Designing a nanobody against a DUF4268 protein

The target is a DUF4268 domain-containing protein from Enterobacteriaceae, or possibly one domain of it. The site combines a helical face with a strand near the start of the chain.

Target sequence: MPFEVIFSQKDARIQLNISRSDAVENTWLFERLSERKTHIESQFGGMLNWRLLPERKSCQVVCAKAFDGGNKELWPDIISWMIDGMTRLEKAIRPSLQELAVELKKSGLITEGGDE

Starting nanobody: QVQLVESGGGSVQAGGSLRLSCAASGNTSGIAAMGWFRQAPGKEREGVAALIIVFGFTYYADSVKGRFTVSLDNAKNTVYLQMNSLKPEDTALYYCAAWGRRPSLFLGGIKLTRYWGQGTQVTVSA

The two are predicted to dock like this:
Amino acid sequence: MPFEVIFSQKDARIQLNISRSDAVENTWLFERLSERKTHIESQFGGMLNWRLLPERKSCQVVCAKAFDGGNKELWPDIISWMIDGMTRLEKAIRPSLQELAVELKKSGLITEGGDE
Amino acid sequence: QVQLVESGGGSVQAGGSLRLSCAASGNTSGIAAMGWFRQAPGKEREGVAALIIVFGFTYYADSVKGRFTVSLDNAKNTVYLQMNSLKPEDTALYYCAAWGRRPSLFLGGIKLTRYWGQGTQVTVSA
């Protein structure tokens, strides 16, 4: 599942993490999603941090919230934020991601050469 | 509405084990997360362990990692907290919490509501 939640001492993050085995596919998917950035952010209801991470051969679309990781009293509010944010992020991105994944596979089928 | 019923609290000597249960009932189809919180006398309520069910993530407070395990019986909407190697500082009132998602009639979106149980006492003697 490419949608992740990360809980650290300085922040909580919700993100799409594109980390397939082929870094070229990851960059392609990220660039195609980036072309839809305005639409995706409108559907999300806020700005997102679009990150190309060549050193990890991955790409990310991130929303983070700063919080004090030592303050366990904040857990209920941070959990609420993560659920709401992940729900909105998945709804905003998944249709485009599914469409692009089909296009990526179709390109591979075309290069293999067949009757179709 | 969601109702939460905790059970399994009690008294135990240090080094012992207890297993807490929290059964959710009512409109449970929208539950997105469940978790355990605790409040010791004179202290603020703090998070212990949580499951973000819709995304499959689990979190633990540093003070309980390696000793406590949270798990879910999804068919019964019941979350468990297995507490091993208990210490006197684990003495607290333990609360179950749940997060429900439901449609918002006025905004066409999703409303997120938190529910709390009544708590179950855990007492660990030296």

Numbering runs sequentially along each chain. The binder's framework rests on target K72, E73, W75 and P76, its CDR3 loop follows the helix past S80, I83 and T87, and its CDR2 loop reaches the strand at V5 and F7. All structures and outcomes here are computed, not measured. Each trial modifies the baseline, the best design so far, and is compared with it.

What does Y59S do in CDR2, where the tyrosine lies against target F7 and W75? Computed binding goes down, and Y59 stays. The variant has no reliable pose, but serine is probably too short to cover these two aromatic residues.

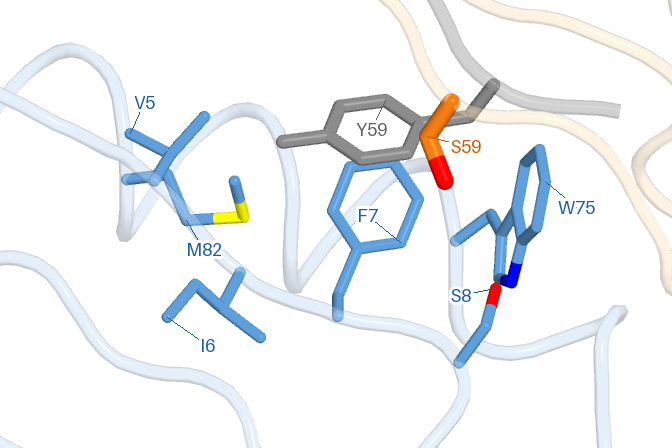
Y59S near target F7 and W75, with the old side chain gray, the new one orange and target residues blue. In every panel, a dashed line is a polar contact in that particular model; the text counts only contacts that most of the models share.

How does G109A fare, at a CDR3 position with no lasting target contact? It is expected to hurt and is dropped. No dependable pose emerges, so contacts cannot explain the loss. The loop may need a backbone shape that glycine adopts most easily.

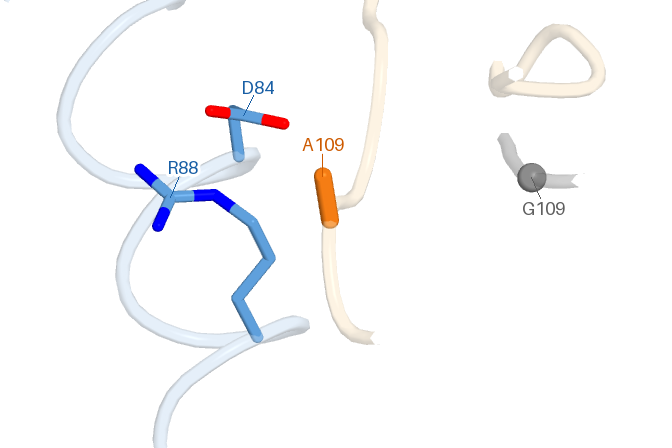
G109A laid onto the baseline pose, near target D84 and R88.

What happens when I52R and R114I come together? Binder I52 in CDR2 grazes target I79 and I83, while R114 in CDR3 rests on target P76 and forms a salt bridge with D77. Computed binding falls, so the baseline stands. The new placement is uncertain. Either a charge beside hydrophobic residues or the removal of the salt bridge could be responsible.

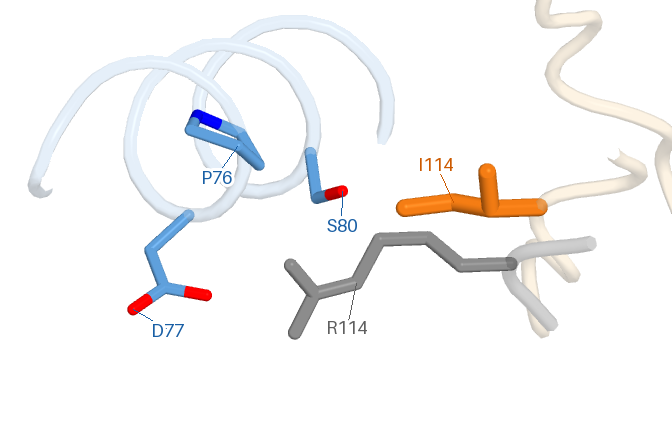
R114I with target P76, D77 and S80.

What about F55W with F57Y in CDR2? Binder F55 touches target M86, and F57 lies along target E4 and V5. Computed binding goes up sharply, and both substitutions enter the baseline. W55 reaches target M1, I83, M86 and T87 and hydrogen-bonds to E90, while Y57 keeps the old partners. Tryptophan's larger ring and NH donor plausibly suit a hydrophobic patch edged by an acid, although this trial alone cannot divide the credit.

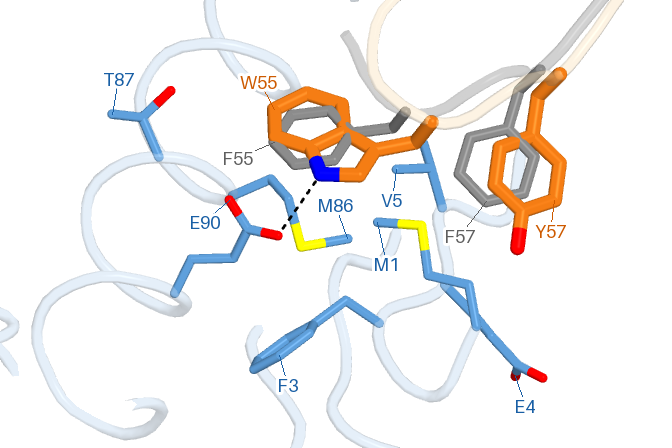
F55W and F57Y with target M1, E4, V5, M86, T87 and E90.

How does CDR3 respond to G108I, where the glycine backbone hydrogen-bonds to target K91? The substitution is expected to hurt a great deal, and G108 remains. The variant cannot be placed with confidence. A bulky, branched side chain may crowd the target or distort the loop.

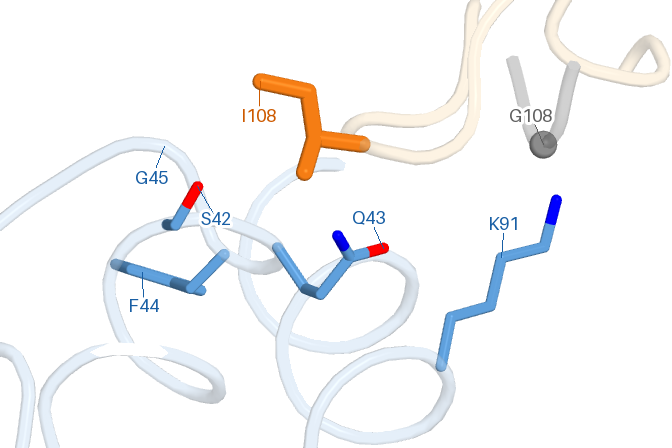
G108I laid onto the baseline pose, near target Q43, F44 and K91.

What follows from A50L and I52V in CDR2? Binder A50 sits against target W75, and I52 just brushes I79. Computed binding goes down steeply, and neither is kept. There is no trustworthy pose to inspect. Leucine may overfill the space beside W75, valine may leave a gap, or both.

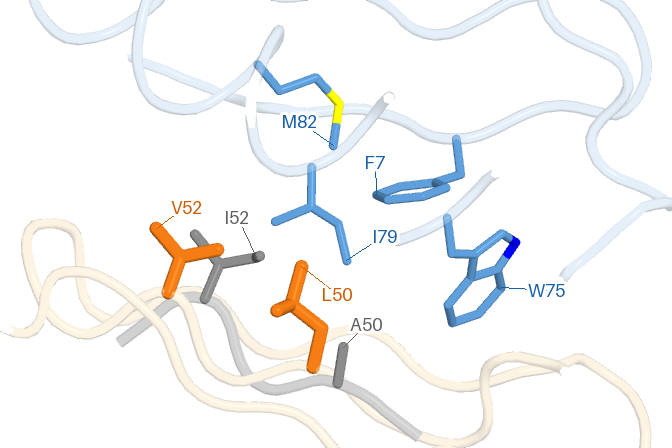
A50L and I52V with target F7, W75, I79 and M82.

What is the effect of L112E, where the CDR3 leucine contacts target S80 and I83? Computed binding is essentially unchanged, and the baseline keeps leucine. The glutamate gives up that packing and sits near the like charge of target D77, and binder G108 loses its bond to K91. These changes do not explain the neutral result, which suggests that the lost contacts matter little.

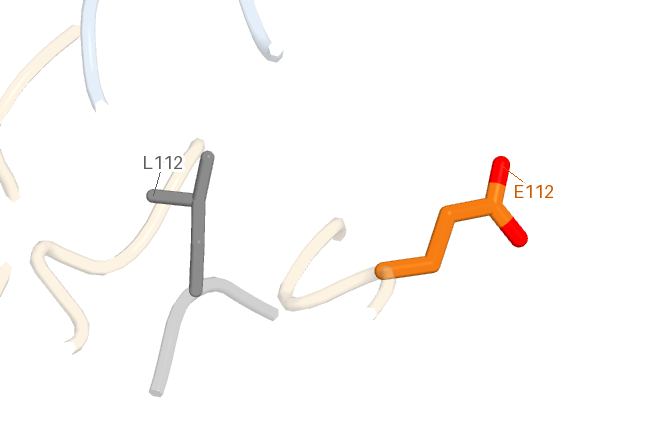
L112E, with the old binder laid onto the new pose and no target residue close enough to draw.

Where does R101L lead? This CDR3 arginine leans on target I83 and hydrogen-bonds to T87. The substitution is expected to hurt, so R101 is retained. The binder adopts a different pose, with L101 against target W75 and I79. Leucine cannot make the side-chain hydrogen bond, which may help align the loop along the helix.

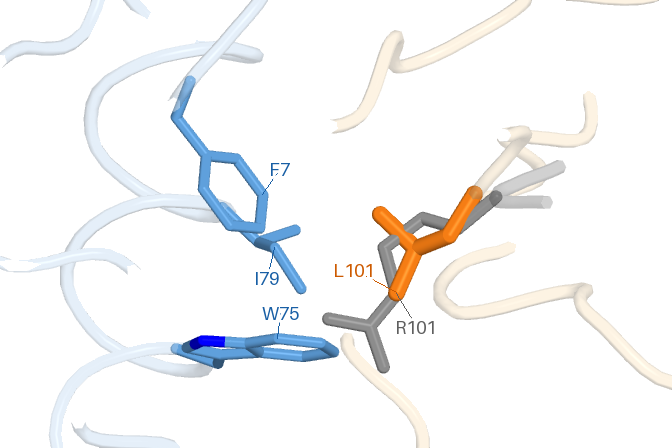
R101L near target F7, W75 and I79, with the old binder laid onto the new pose.

How does W55F combine with K111R? Binder W55 covers target M1, I83, M86 and T87 and bonds to E90, whereas K111 in CDR3 has no consistent partner. Computed binding drops far below the baseline, and the pair is discarded. No clear pose is found. Losing tryptophan's reach and hydrogen bond is a likely cause, but K111R may contribute.

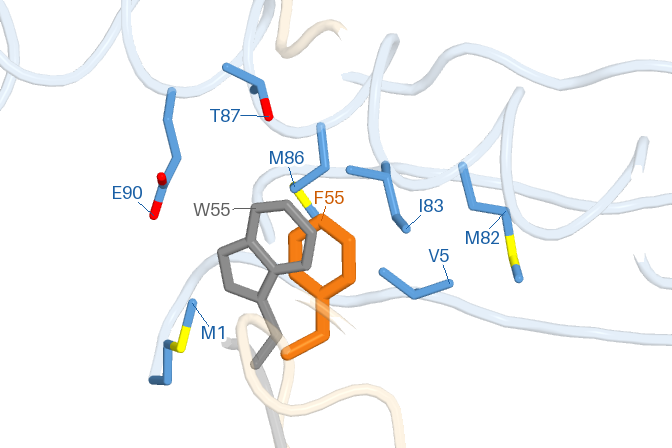
W55F laid onto the baseline pose, among target M1, I83, M86, T87 and E90.

What does Y59R change? In this baseline, binder Y59 contacts target F7 and W75 and hydrogen-bonds to the backbone of V5. Computed binding goes up, and R59 is carried forward. Arginine still lies against both rings but bonds to the backbone of target F7 and S8. Nearby, binder I52 and W55 gain contact with target V5, and Y57 with I6, while W55 leaves T87. Unlike serine, arginine seems long enough to preserve the packing while offering hydrogen bonds farther along the strand.

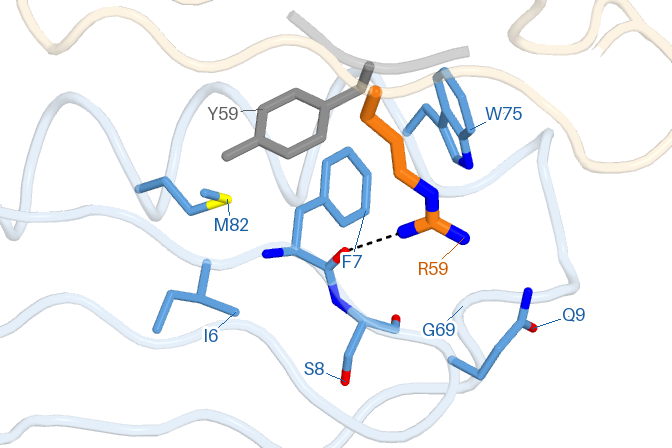
Y59R with target I6, F7, S8 and W75.

What comes of R59Y together with W99D? Binder R59 has the contacts just described, and W99 in CDR3 spans target P76, I79, S80 and I83, with a hydrogen bond to S80. The pair is expected to hurt badly and is not adopted. The pose is unresolved. R59Y undoes the previous gain, and a small, charged aspartate probably adds to the loss by uncovering a largely hydrophobic stretch of helix.

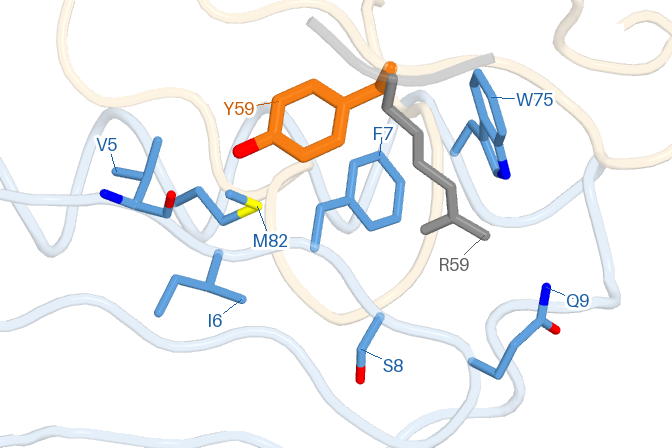
R59Y laid onto the baseline pose, near target V5, F7, S8 and W75.

How do I52L and G109E perform? Binder I52 now nestles against target V5 and M82, and G109 only skims K91. Computed binding goes down by a wide margin, leaving the baseline as it is. In an altered pose, L52 meets target I79, while E109 touches I6 and forms a salt bridge with R13. Either substitution might unsettle the earlier fit, and the new salt bridge apparently does not compensate.

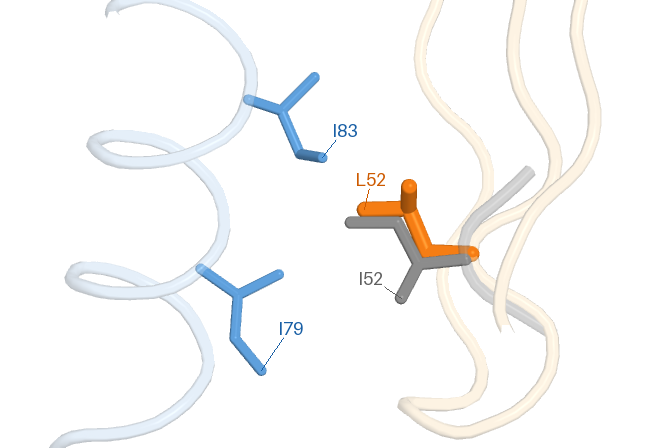
I52L near target I79 and I83, with the old binder laid onto the new pose.

What does V54R do in CDR2, where the valine makes only glancing contact with target M1? It is expected to hurt, and valine stays. R54 forms a salt bridge with target E90 but also approaches the positive R94. Elsewhere, binder R101 loses target I83 and T87, binder R114 loses a hydrogen bond to S80, and binder E44 nears the like charge of target E73. These costs seem to outweigh the added charge pair.

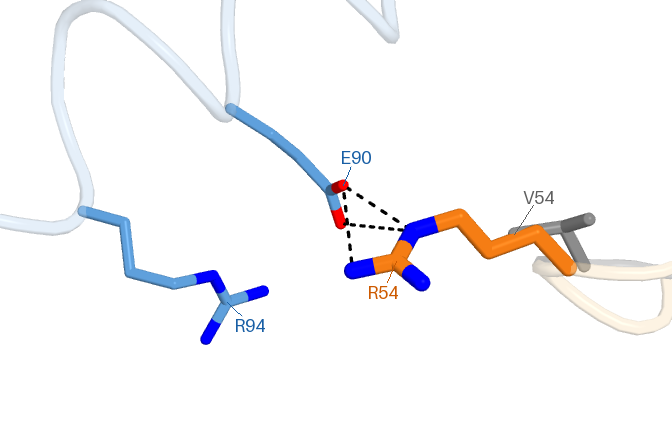
V54R with target E90 and R94.

What happens with W55F alone? Here the tryptophan touches target M1, V5, I83, M86 and E90, donating a hydrogen bond to E90. Computed binding goes down, so W55 is kept. Phenylalanine retains only V5 and M86. This isolates a predicted benefit of tryptophan, probably from its broader surface, its hydrogen bond, or both.

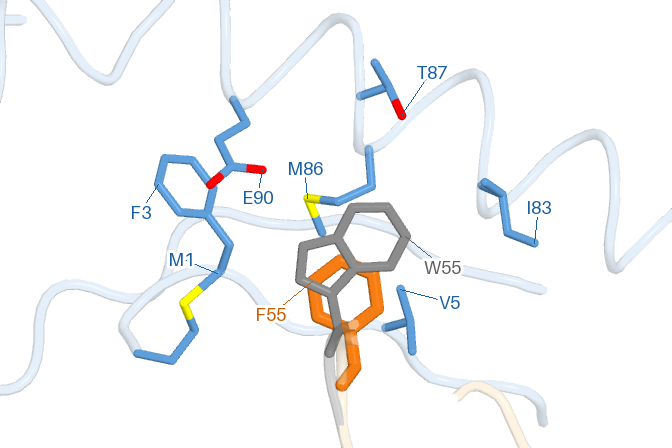
W55F with target M1, V5, I83, M86 and E90.

How does S104D fare, at a CDR3 position without stable contact with the target? It is expected to help and joins the baseline. Aspartate also finds no steady partner, and binder G108 loses its backbone bond to target K91, so the contacts do not explain the gain. An effect on loop shape or overall charge is possible.

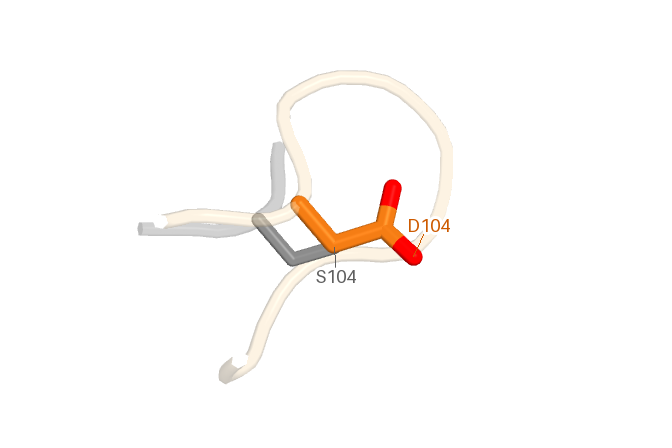
S104D, with no target residue close enough to draw.

The best design overall carries F55W, F57Y, Y59R and S104D. Its computed binding is far better than that of the start, and its interface is predicted with confidence.

Final nanobody: QVQLVESGGGSVQAGGSLRLSCAASGNTSGIAAMGWFRQAPGKEREGVAALIIVWGYTRYADSVKGRFTVSLDNAKNTVYLQMNSLKPEDTALYYCAAWGRRPDLFLGGIKLTRYWGQGTQVTVSA

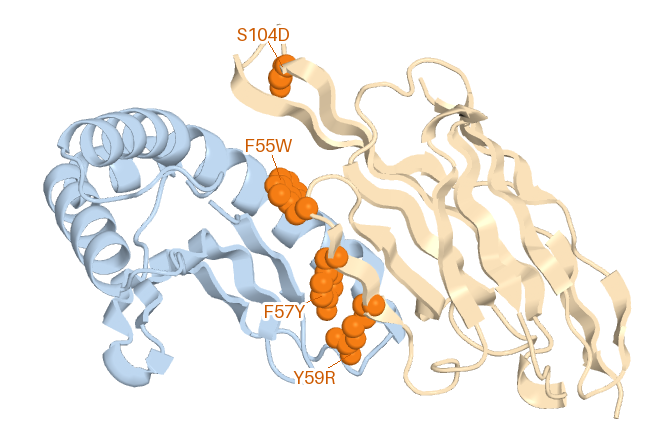
The final complex, with the target pale blue, the binder pale orange and the side chains that differ from the start as orange spheres.

What does this target want from a binder? In CDR2, the predictions favor tryptophan at 55, covering the patch around target M86 and bonding to E90, and arginine at 59, lying against target F7 and W75 while bonding to the strand's backbone. Binder Y57 also follows that strand, though its contribution is never isolated. In CDR3, they favor arginine over leucine at 101, beside target I83 and T87, and aspartate over serine at the noncontacting position 104.

The modelled interface also relies on a broad aromatic at binder 99 against the helix, a positive charge at 114 opposite target D77, and small A50 beside hydrophobic I52, though these are changed only in pairs. Framework F37, E46, G47 and W116 hold the region from target K72 to P76 and go untested, while binder 112 tolerates glutamate. The predictions argue against shrinking binder 55 or 59, replacing the glycines at 108 and 109, and adding a salt bridge at the expense of the surrounding fit.